# Redesigning a minibinder against a PCRF domain-containing protein

The binder covers a helical surface of a PCRF domain-containing protein from a Chloroflexota bacterium, where aromatic and aliphatic side chains lie among charged, mostly acidic ones.

Target sequence: MTNLNADDQSPEKHPSGDKAQVERYQQLVLEYEKLAAEIDGLLMRNDGGTEEMSDEDYRRYRKLADQRDEVHNQLRHLESILFDDN

Starting binder, 74 residues: MERRSEDDEWEDELIRFLAFRIIKIAEKIVEMREEIIENGGNPEAIEDLIELIEEFERVFELFDKLLKRFARRR

Predicted starting complex, target first:
Amino acid sequence: MTNLNADDQSPEKHPSGDKAQVERYQQLVLEYEKLAAEIDGLLMRNDGGTEEMSDEDYRRYRKLADQRDEVHNQLRHLESILFDDN
Amino acid sequence: MERRSEDDEWEDELIRFLAFRIIKIAEKIVEMREEIIENGGNPEAIEDLIELIEEFERVFELFDKLLKRFARRR
């Protein structure tokens, strides 16, 4: 026998913290922009394209692009959670 | 009113953030359009521009949903 006090009143009815999810969304967008800037910098060092890249630079470009795509996937996942009206 | 005032503040902040995102995407669209016009359009550049426009529409749709929710909450 235990608990007493209601379970009725709960000011914490928030799914995992709406504030935290919004902050995470903002962070993911900033990370996406940072990765895009890093890709841009790598392209600028190679005359604006990938065709003159060394094998090492091209692998780095691919790694950055994959990371950017991963962040974008996480962005879209979080958007489906944040903006699910129905 | 106590139950949702904090949500209103974060929702307003998210609305402002999405407006910022929309502006950044629009700036890229303008830049890419100018590059295509200046350098001649090729199929790959046009495809990239179309994808960027689709992303703009998606983010704008999220922004619009949030504005409608904000307007319903008085």
């Amino acid at each position: 026998m235990t608990n007493l006090n209601a379970d009725d009143q709960s000011p914490e009815k928030h799914p995992s913290g709406d504030k935290a999810q919004v902050e995470r969304y903002q962070q993911l967008v900033l990370e996406y922009e940072k990765l895009a800037a890093e890709i841009d910098g790598l392209l600028m060092r190679n005359d604006g394209g990938t065709e003159e890249m060394s094998d090492e630079d091209y692998r780095r470009y691919r790694k950055l692009a994959d990371q950017r795509d991963e962040v974008h996937n996480q962005l879209r996942h979080l958007e489906s959670i944040l903006f699910d009206d129905n | 009113m106590e139950r949702r005032s904090e949500d209103d503040e974060w929702e307003d902040e998210l609305i402002r953030f999405l407006a910022f995102r929309i502006i950044k995407i629009a700036e890229k669209i303008v830049e890419m359009r100018e590059e295509i016009i200046e350098n001649g359009g090729n199929p790959e550049a046009i495809e990239d521009l179309i994808e960027l426009i689709e992303e703009f529409e998606r983010v704008f749709e999220l922004f619009d949903k949030l504005l409608k929710r904000f307007a319903r909450r008085r």

Every structure here, and every gain, loss or tie, is computed rather than measured. The binder's first helix lies along target Val22, Tyr25 and Val29, its second meets target His72, Arg76 and Glu79, and both touch target Phe83. Each round makes replacements in the baseline, the best binder so far.

1. Arg21Glu reverses the charge of a first-helix residue that hydrogen-bonds to target Tyr25, rests against Val29 and pairs with Glu79. In this variant the predicted interaction is preserved, and the baseline stays. The glutamate keeps only the Val29 contact and sits near the like charge of target Glu33. Several other contacts lapse, but binder Lys24 pairs with Glu33 and binder Arg69 bonds to the backbone of target Leu82, which may compensate.

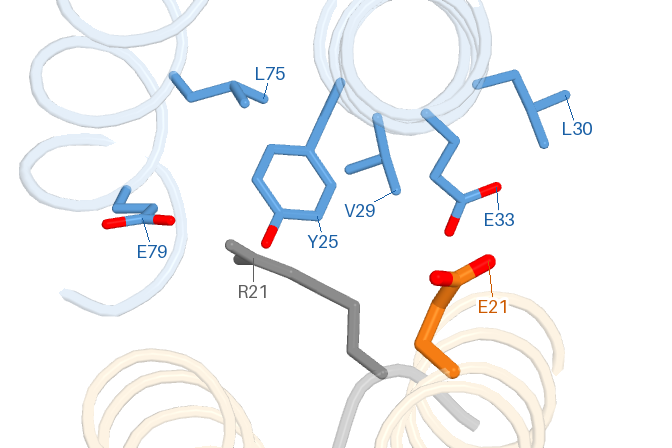
Arg21Glu, with the old side chain gray, the new one orange, and target residues including Tyr25, Val29, Glu33 and Glu79 blue. Each close-up shows one of several predicted models, with close polar atoms joined by dashes; the text goes by what most predictions agree on, which may be fewer bonds.

2. Arg69Lys alters a second-helix residue that only grazes target Leu82. Modelled binding holds steady, so the arginine is retained. Lysine finds no lasting partner, which suggests that arginine's particular headgroup is dispensable here.

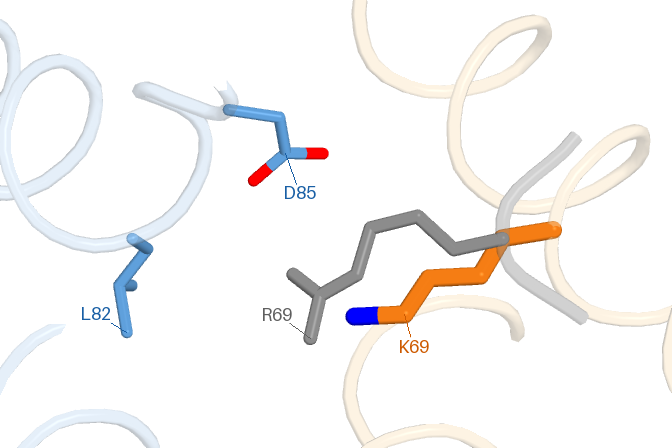
Arg69Lys beside target Leu82 and Asp85.

3. Leu62Val and Leu66Val shorten two second-helix residues that cover target Phe83, the former also touching Glu79. The variant is predicted to bind worse and is set aside. Both valines reach the same partners, though binder Phe17 loses target Tyr25. Valine probably fills the space less well and is less comfortable in a helix, but the two replacements cannot be judged separately.

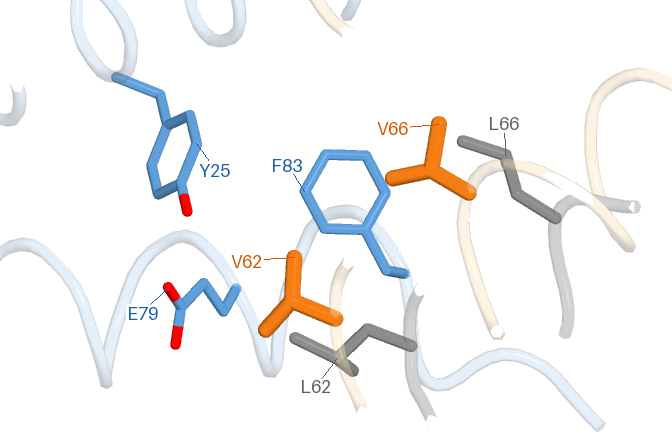
Leu62Val and Leu66Val with target Tyr25, Glu79 and Phe83.

4. Arg69Leu puts a hydrophobic side chain where arginine brushes target Leu82. Given this replacement, the binder is expected to bind worse, and the baseline stands. The complex has no reliably modelled arrangement, so there are no contacts to explain the loss.

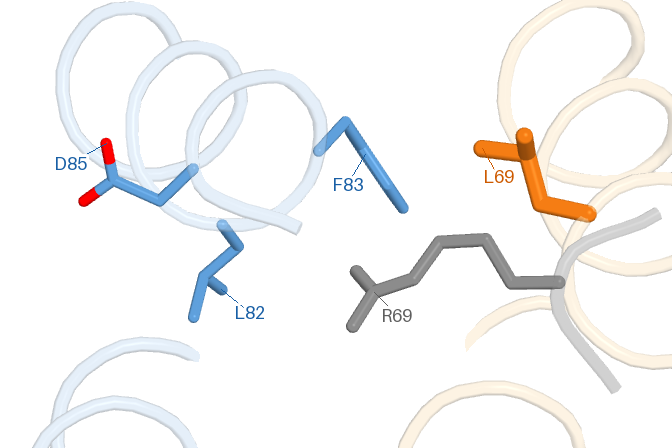
Arg69Leu near target Leu82, Phe83 and Asp85.

5. Asp7Phe removes a first-helix charge close to target Asp18, while Arg21Val removes the arginine that engages target Tyr25, Val29 and Glu79. Swapped into the baseline, the pair impairs predicted binding and is dropped. The phenylalanine makes no persistent contact, the valine touches only Val29, and the binder shifts, losing the hydrogen bond from its Glu55 to target His72. A short, branched residue may suit position 21 poorly, though either replacement could be responsible.

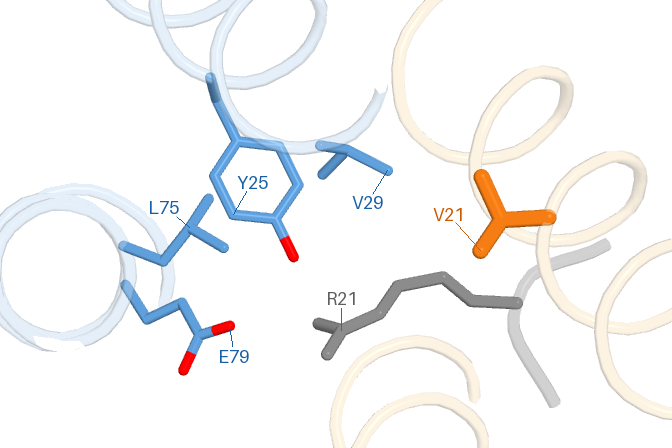
Arg21Val with target Tyr25, Val29, Leu75 and Glu79.

6. Arg69Ile returns to the arginine at the edge of target Leu82. The computed interaction is weakened, and the replacement is not kept. Isoleucine holds no stable contact, binder Phe17 trades target Tyr25 for Leu30, and binder Glu31 approaches the like charge of target Asp40. With lysine tolerated and both hydrophobic residues costly, position 69 probably prefers a polar, positive side chain beside this acidic target.

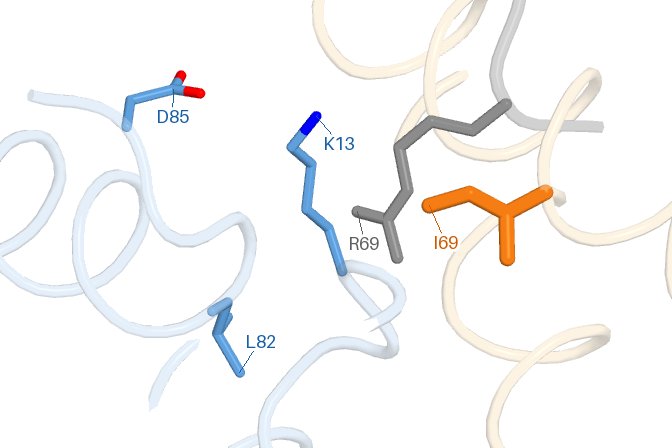
Arg69Ile with target Lys13, Leu82 and Asp85.

7. Phe17Lys replaces a first-helix ring lying against target Tyr25, Gln26 and Val29. Modelled binding drops sharply, leaving the baseline unchanged. The variant cannot be placed with confidence, but the likely cost is that of bringing a charge onto a largely nonpolar patch.

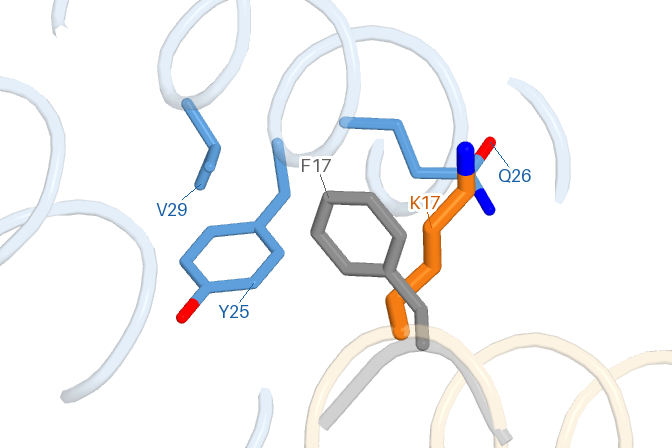
Phe17Lys, laid onto the earlier design's pose, with target Tyr25, Gln26 and Val29.

8. Leu14Tyr enlarges a first-helix residue nestled among target Val22, Tyr25 and Phe83. This variant is predicted to bind far worse and is discarded. No dependable binding mode emerges; presumably a site that fits leucine has little room for a ring and its hydroxyl.

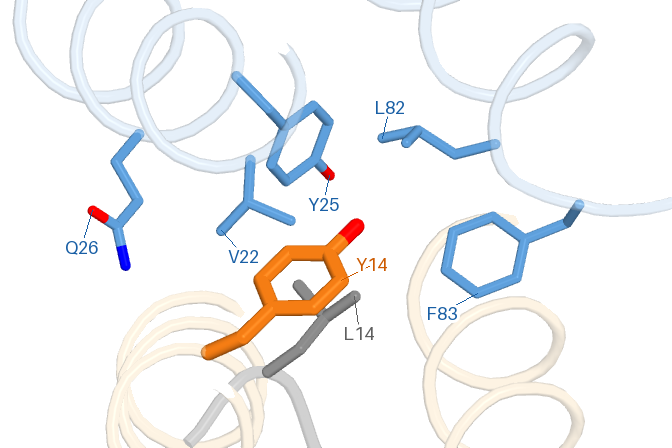
Leu14Tyr among target Val22, Tyr25, Gln26, Leu82 and Phe83.

9. Trp10Asp puts a small acid early in the first helix, where tryptophan covers target Lys19, Val22 and Glu23. The binder is expected to bind about as before, and the baseline stays. Aspartate touches Lys19 and lies near the like charge of target Asp18, while binder Arg69 gains hydrogen bonds to the backbone of target Leu82 and Phe83. For all its size, the tryptophan seems to contribute little that cannot be made up elsewhere.

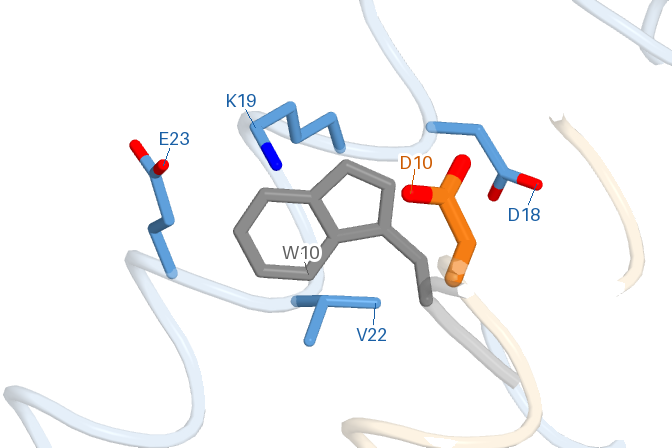
Trp10Asp with target Asp18, Lys19, Val22 and Glu23.

10. Trp10Tyr exchanges the same tryptophan, over target Lys19, Val22 and Glu23, for a smaller aromatic. The change does not appreciably alter predicted binding and is not carried forward. Tyrosine leans on target Asp18 and Lys19. That two such different replacements are tolerated suggests a permissive edge of the interface.

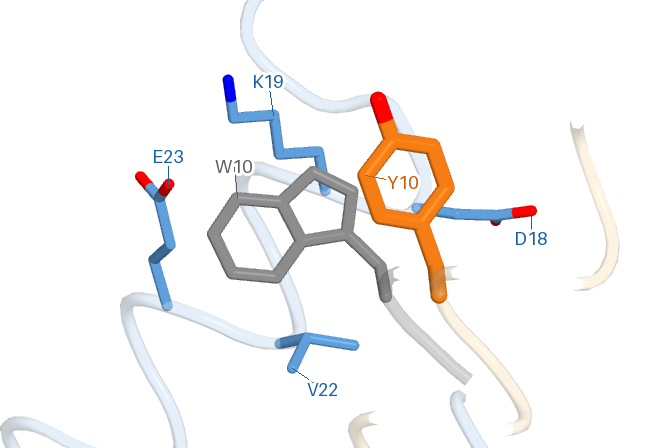
Trp10Tyr with target Asp18, Lys19, Val22 and Glu23.

11. Asp7Asn and Glu13Gln neutralize two first-helix acids, one near target Asp18 and the other skimming Gln26. The modelled interaction is preserved, so the baseline stands. Asparagine has no regular partner, glutamine still only skims Gln26, and binder Trp10 trades target Glu23 for Asp18. Any repulsion at binder position 7 appears to cost little.

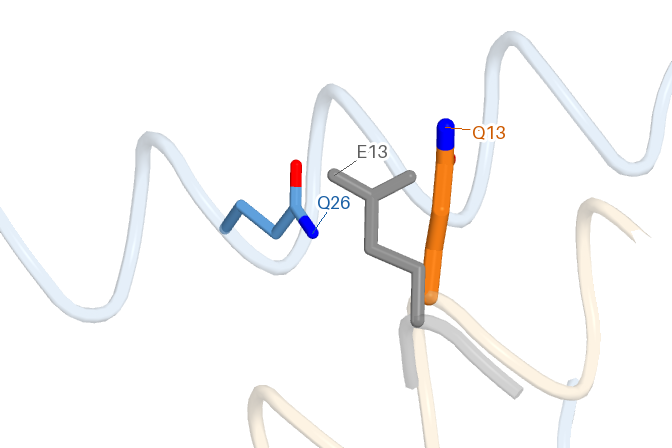
Glu13Gln beside target Gln26.

12. Ile25Ala and Lys28Arg change two first-helix residues that have no sustained contact with the target. Predicted binding rises, and the pair enters the baseline. Alanine makes no steady contact either, but the arginine forms a salt bridge with target Asp40, and binder Glu44 settles against target Thr50, with hydrogen bonds to its side chain and backbone. Arginine's reach plausibly extends the interface, although the smaller alanine may also help the helices settle, and neither is tested alone.

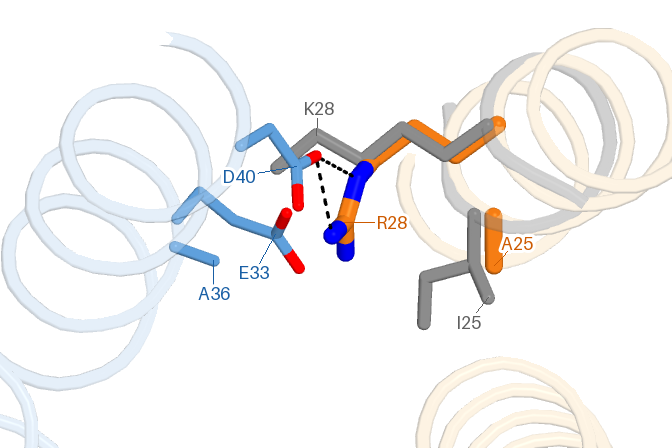
Lys28Arg and Ile25Ala, with the old binder laid onto the new pose, near target Glu33, Ala36 and Asp40.

13. Phe17Ile substitutes an aliphatic side chain for the ring on target Tyr25, Gln26 and Val29. The variant is predicted to bind better and becomes the baseline. Isoleucine keeps those partners, while binder Phe20 gains target Val29 and Glu33, and binder Lys24 also meets Glu33. Binder Trp10 loses target Lys19, and binder Glu44 and Arg69 lose hydrogen bonds to the target backbone. A smaller residue that stays hydrophobic, unlike lysine, may let the neighboring helical turns lie closer.

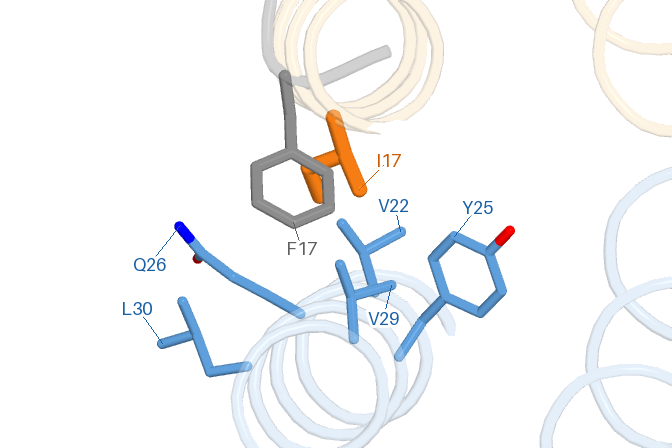
Phe17Ile with target Val22, Tyr25, Gln26, Val29 and Leu30.

14. Glu35Tyr lies late in the first helix, where glutamate scarcely reaches target Gly48. With it, the binder is expected to bind better, and the tyrosine joins the baseline. It lies against target Met44, Asp47 and Gly48 and hydrogen-bonds to the Gly48 backbone. Binder Asn42 bonds to the backbone of Asp47, and binder Glu44 adds contacts with target Gly49 and Thr50, though binder Phe20 and Arg28 let go of target Glu33. Glycines leave the backbone accessible, which probably suits a flat ring tipped with a hydroxyl better than an acid near Asp47.

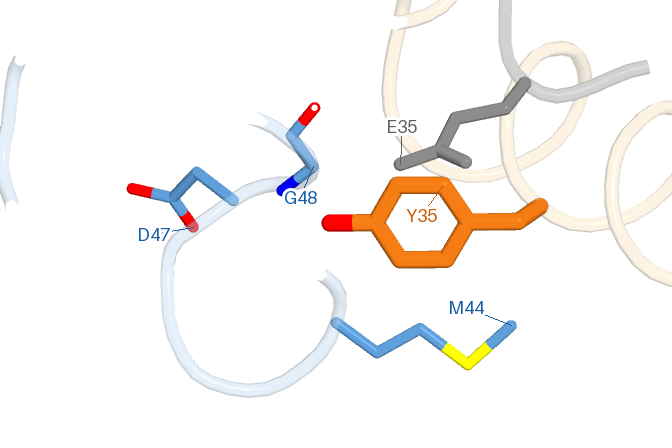
Glu35Tyr with target Met44, Asp47 and Gly48.

15. Arg21Tyr puts an aromatic in place of the arginine linking target Tyr25, Val29 and Glu79. Swapped into the baseline, it leaves computed binding about the same and is not adopted. Tyrosine spreads over target Val29, Tyr32, Glu33 and Leu75. Binder Arg28 gains target Glu33 and Ala36, and binder Met32 meets target Asp40. The broader packing seems to offset the lost polar bonds.

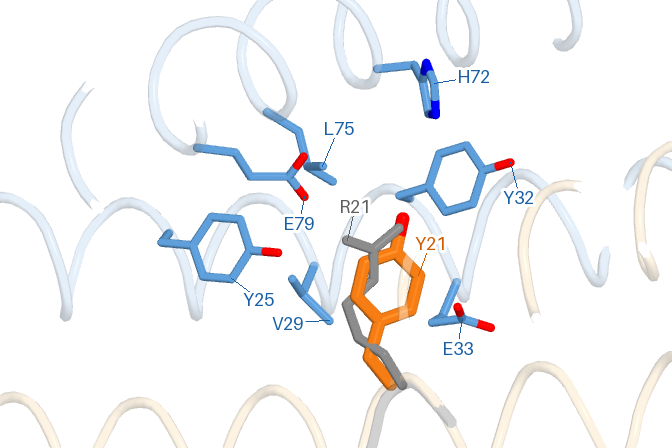
Arg21Tyr amid target residues including Val29, Tyr32, Glu33 and Leu75.

16. Arg21Ile exchanges that arginine, with its contacts to target Tyr25, Val29 and Glu79, for a branched hydrophobic residue. The predicted interaction is greatly weakened, so arginine stays. Isoleucine reaches only Val29, and binder Leu18 loses target Tyr25. As may be true of valine, branching next to the backbone probably fits poorly here, with nothing gained in return.

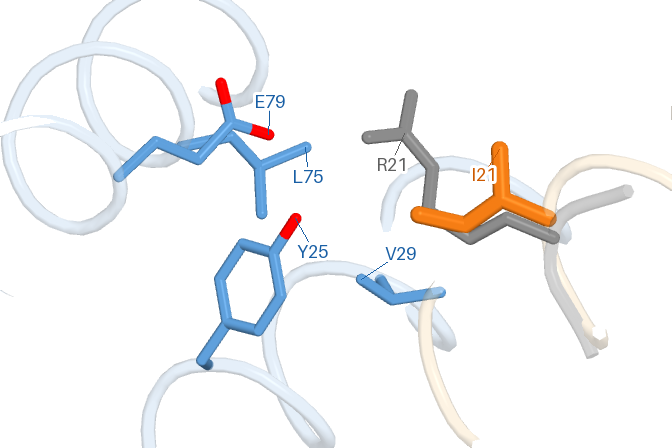
Arg21Ile with target Tyr25, Val29, Leu75 and Glu79.

17. Arg21Lys keeps the positive charge at the position contacting target Tyr25, Val29 and Glu79. Modelled binding drops, and the baseline is unchanged. Lysine touches Val29 but makes neither the hydrogen bond nor the salt bridge, so charge alone appears insufficient. The tolerated glutamate and tyrosine variants both gain contacts elsewhere, whereas this one gains none.

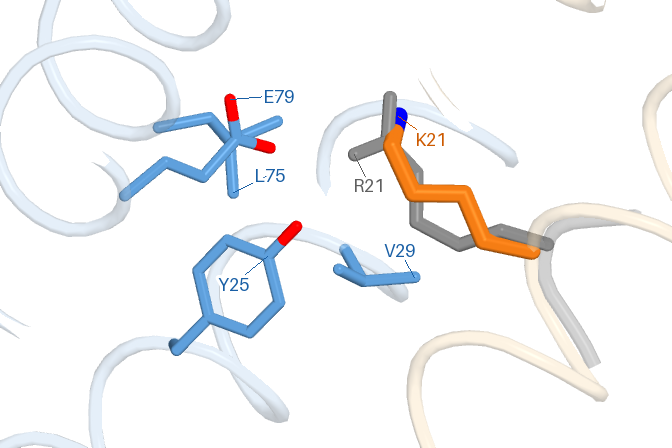
Arg21Lys with target Tyr25, Val29, Leu75 and Glu79.

18. Glu55His and Leu62Trp alter the second helix, where the glutamate touches and hydrogen-bonds to target His72 and the leucine rests on Glu79 and Phe83. The variant is predicted to bind far worse and is rejected. Histidine has no firm contact, tryptophan keeps the leucine's partners, and the binder shifts, giving up contacts with target Met44, Asp47 and Gly49. The bulky ring may lever it out of place, or the lost hydrogen bond may matter; this round cannot distinguish the two.

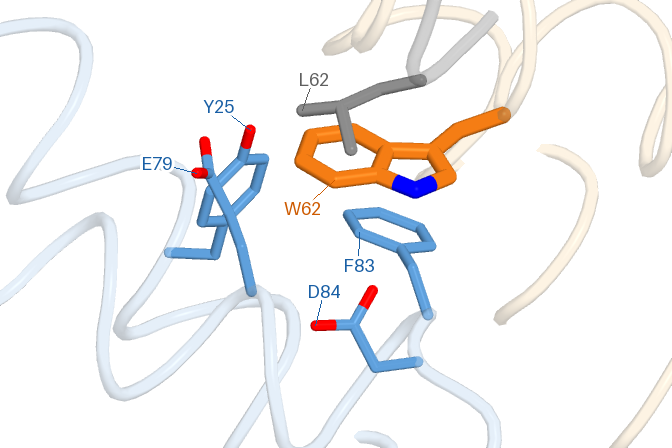
Leu62Trp with target Tyr25, Glu79, Phe83 and Asp84.

The best design is that of round 14, carrying Phe17Ile, Ile25Ala, Lys28Arg and Glu35Tyr. It is predicted to bind far better than the starting binder, and its interface is modelled with confidence.

Final sequence: MERRSEDDEWEDELIRILAFRIIKAAERIVEMREYIIENGGNPEAIEDLIELIEEFERVFELFDKLLKRFARRR

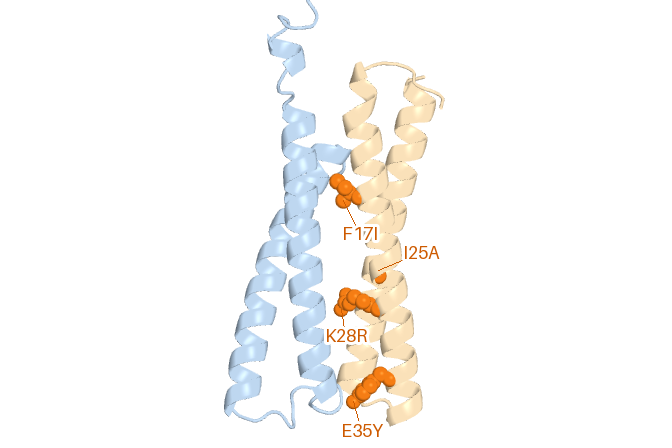
The whole final complex, with the target pale blue, the binder pale orange, and side chains that differ from the start as orange spheres.

The predictions favor a hydrophobic core of moderately sized side chains, with binder Leu14, Ile17, Leu18, Leu62 and Leu66 covering target Tyr25, Val29 and Phe83. Isoleucine is preferred to phenylalanine at position 17, while lysine there and tyrosine at 14 are strongly disfavored. Leucine is the safer choice at 62 and 66, although the alternatives appear only in paired replacements.

Beside this core, binder position 21 is well served by arginine, which reaches target Tyr25 and Glu79. Tyrosine and glutamate are tolerated, but lysine, isoleucine and possibly valine are best avoided. Binder Glu55, bonded to target His72, is prudent to keep.

The predictions also favor extending the interface toward target Asp40 and the loop from Asp47 to Thr50, using binder Arg28, introduced together with Ala25, and binder Tyr35, supported by Asn42 and Glu44. At the margins, binder position 10 accepts quite different residues, and 7 and 13 accept neutral amides, while 69 is best left as arginine or lysine rather than made hydrophobic.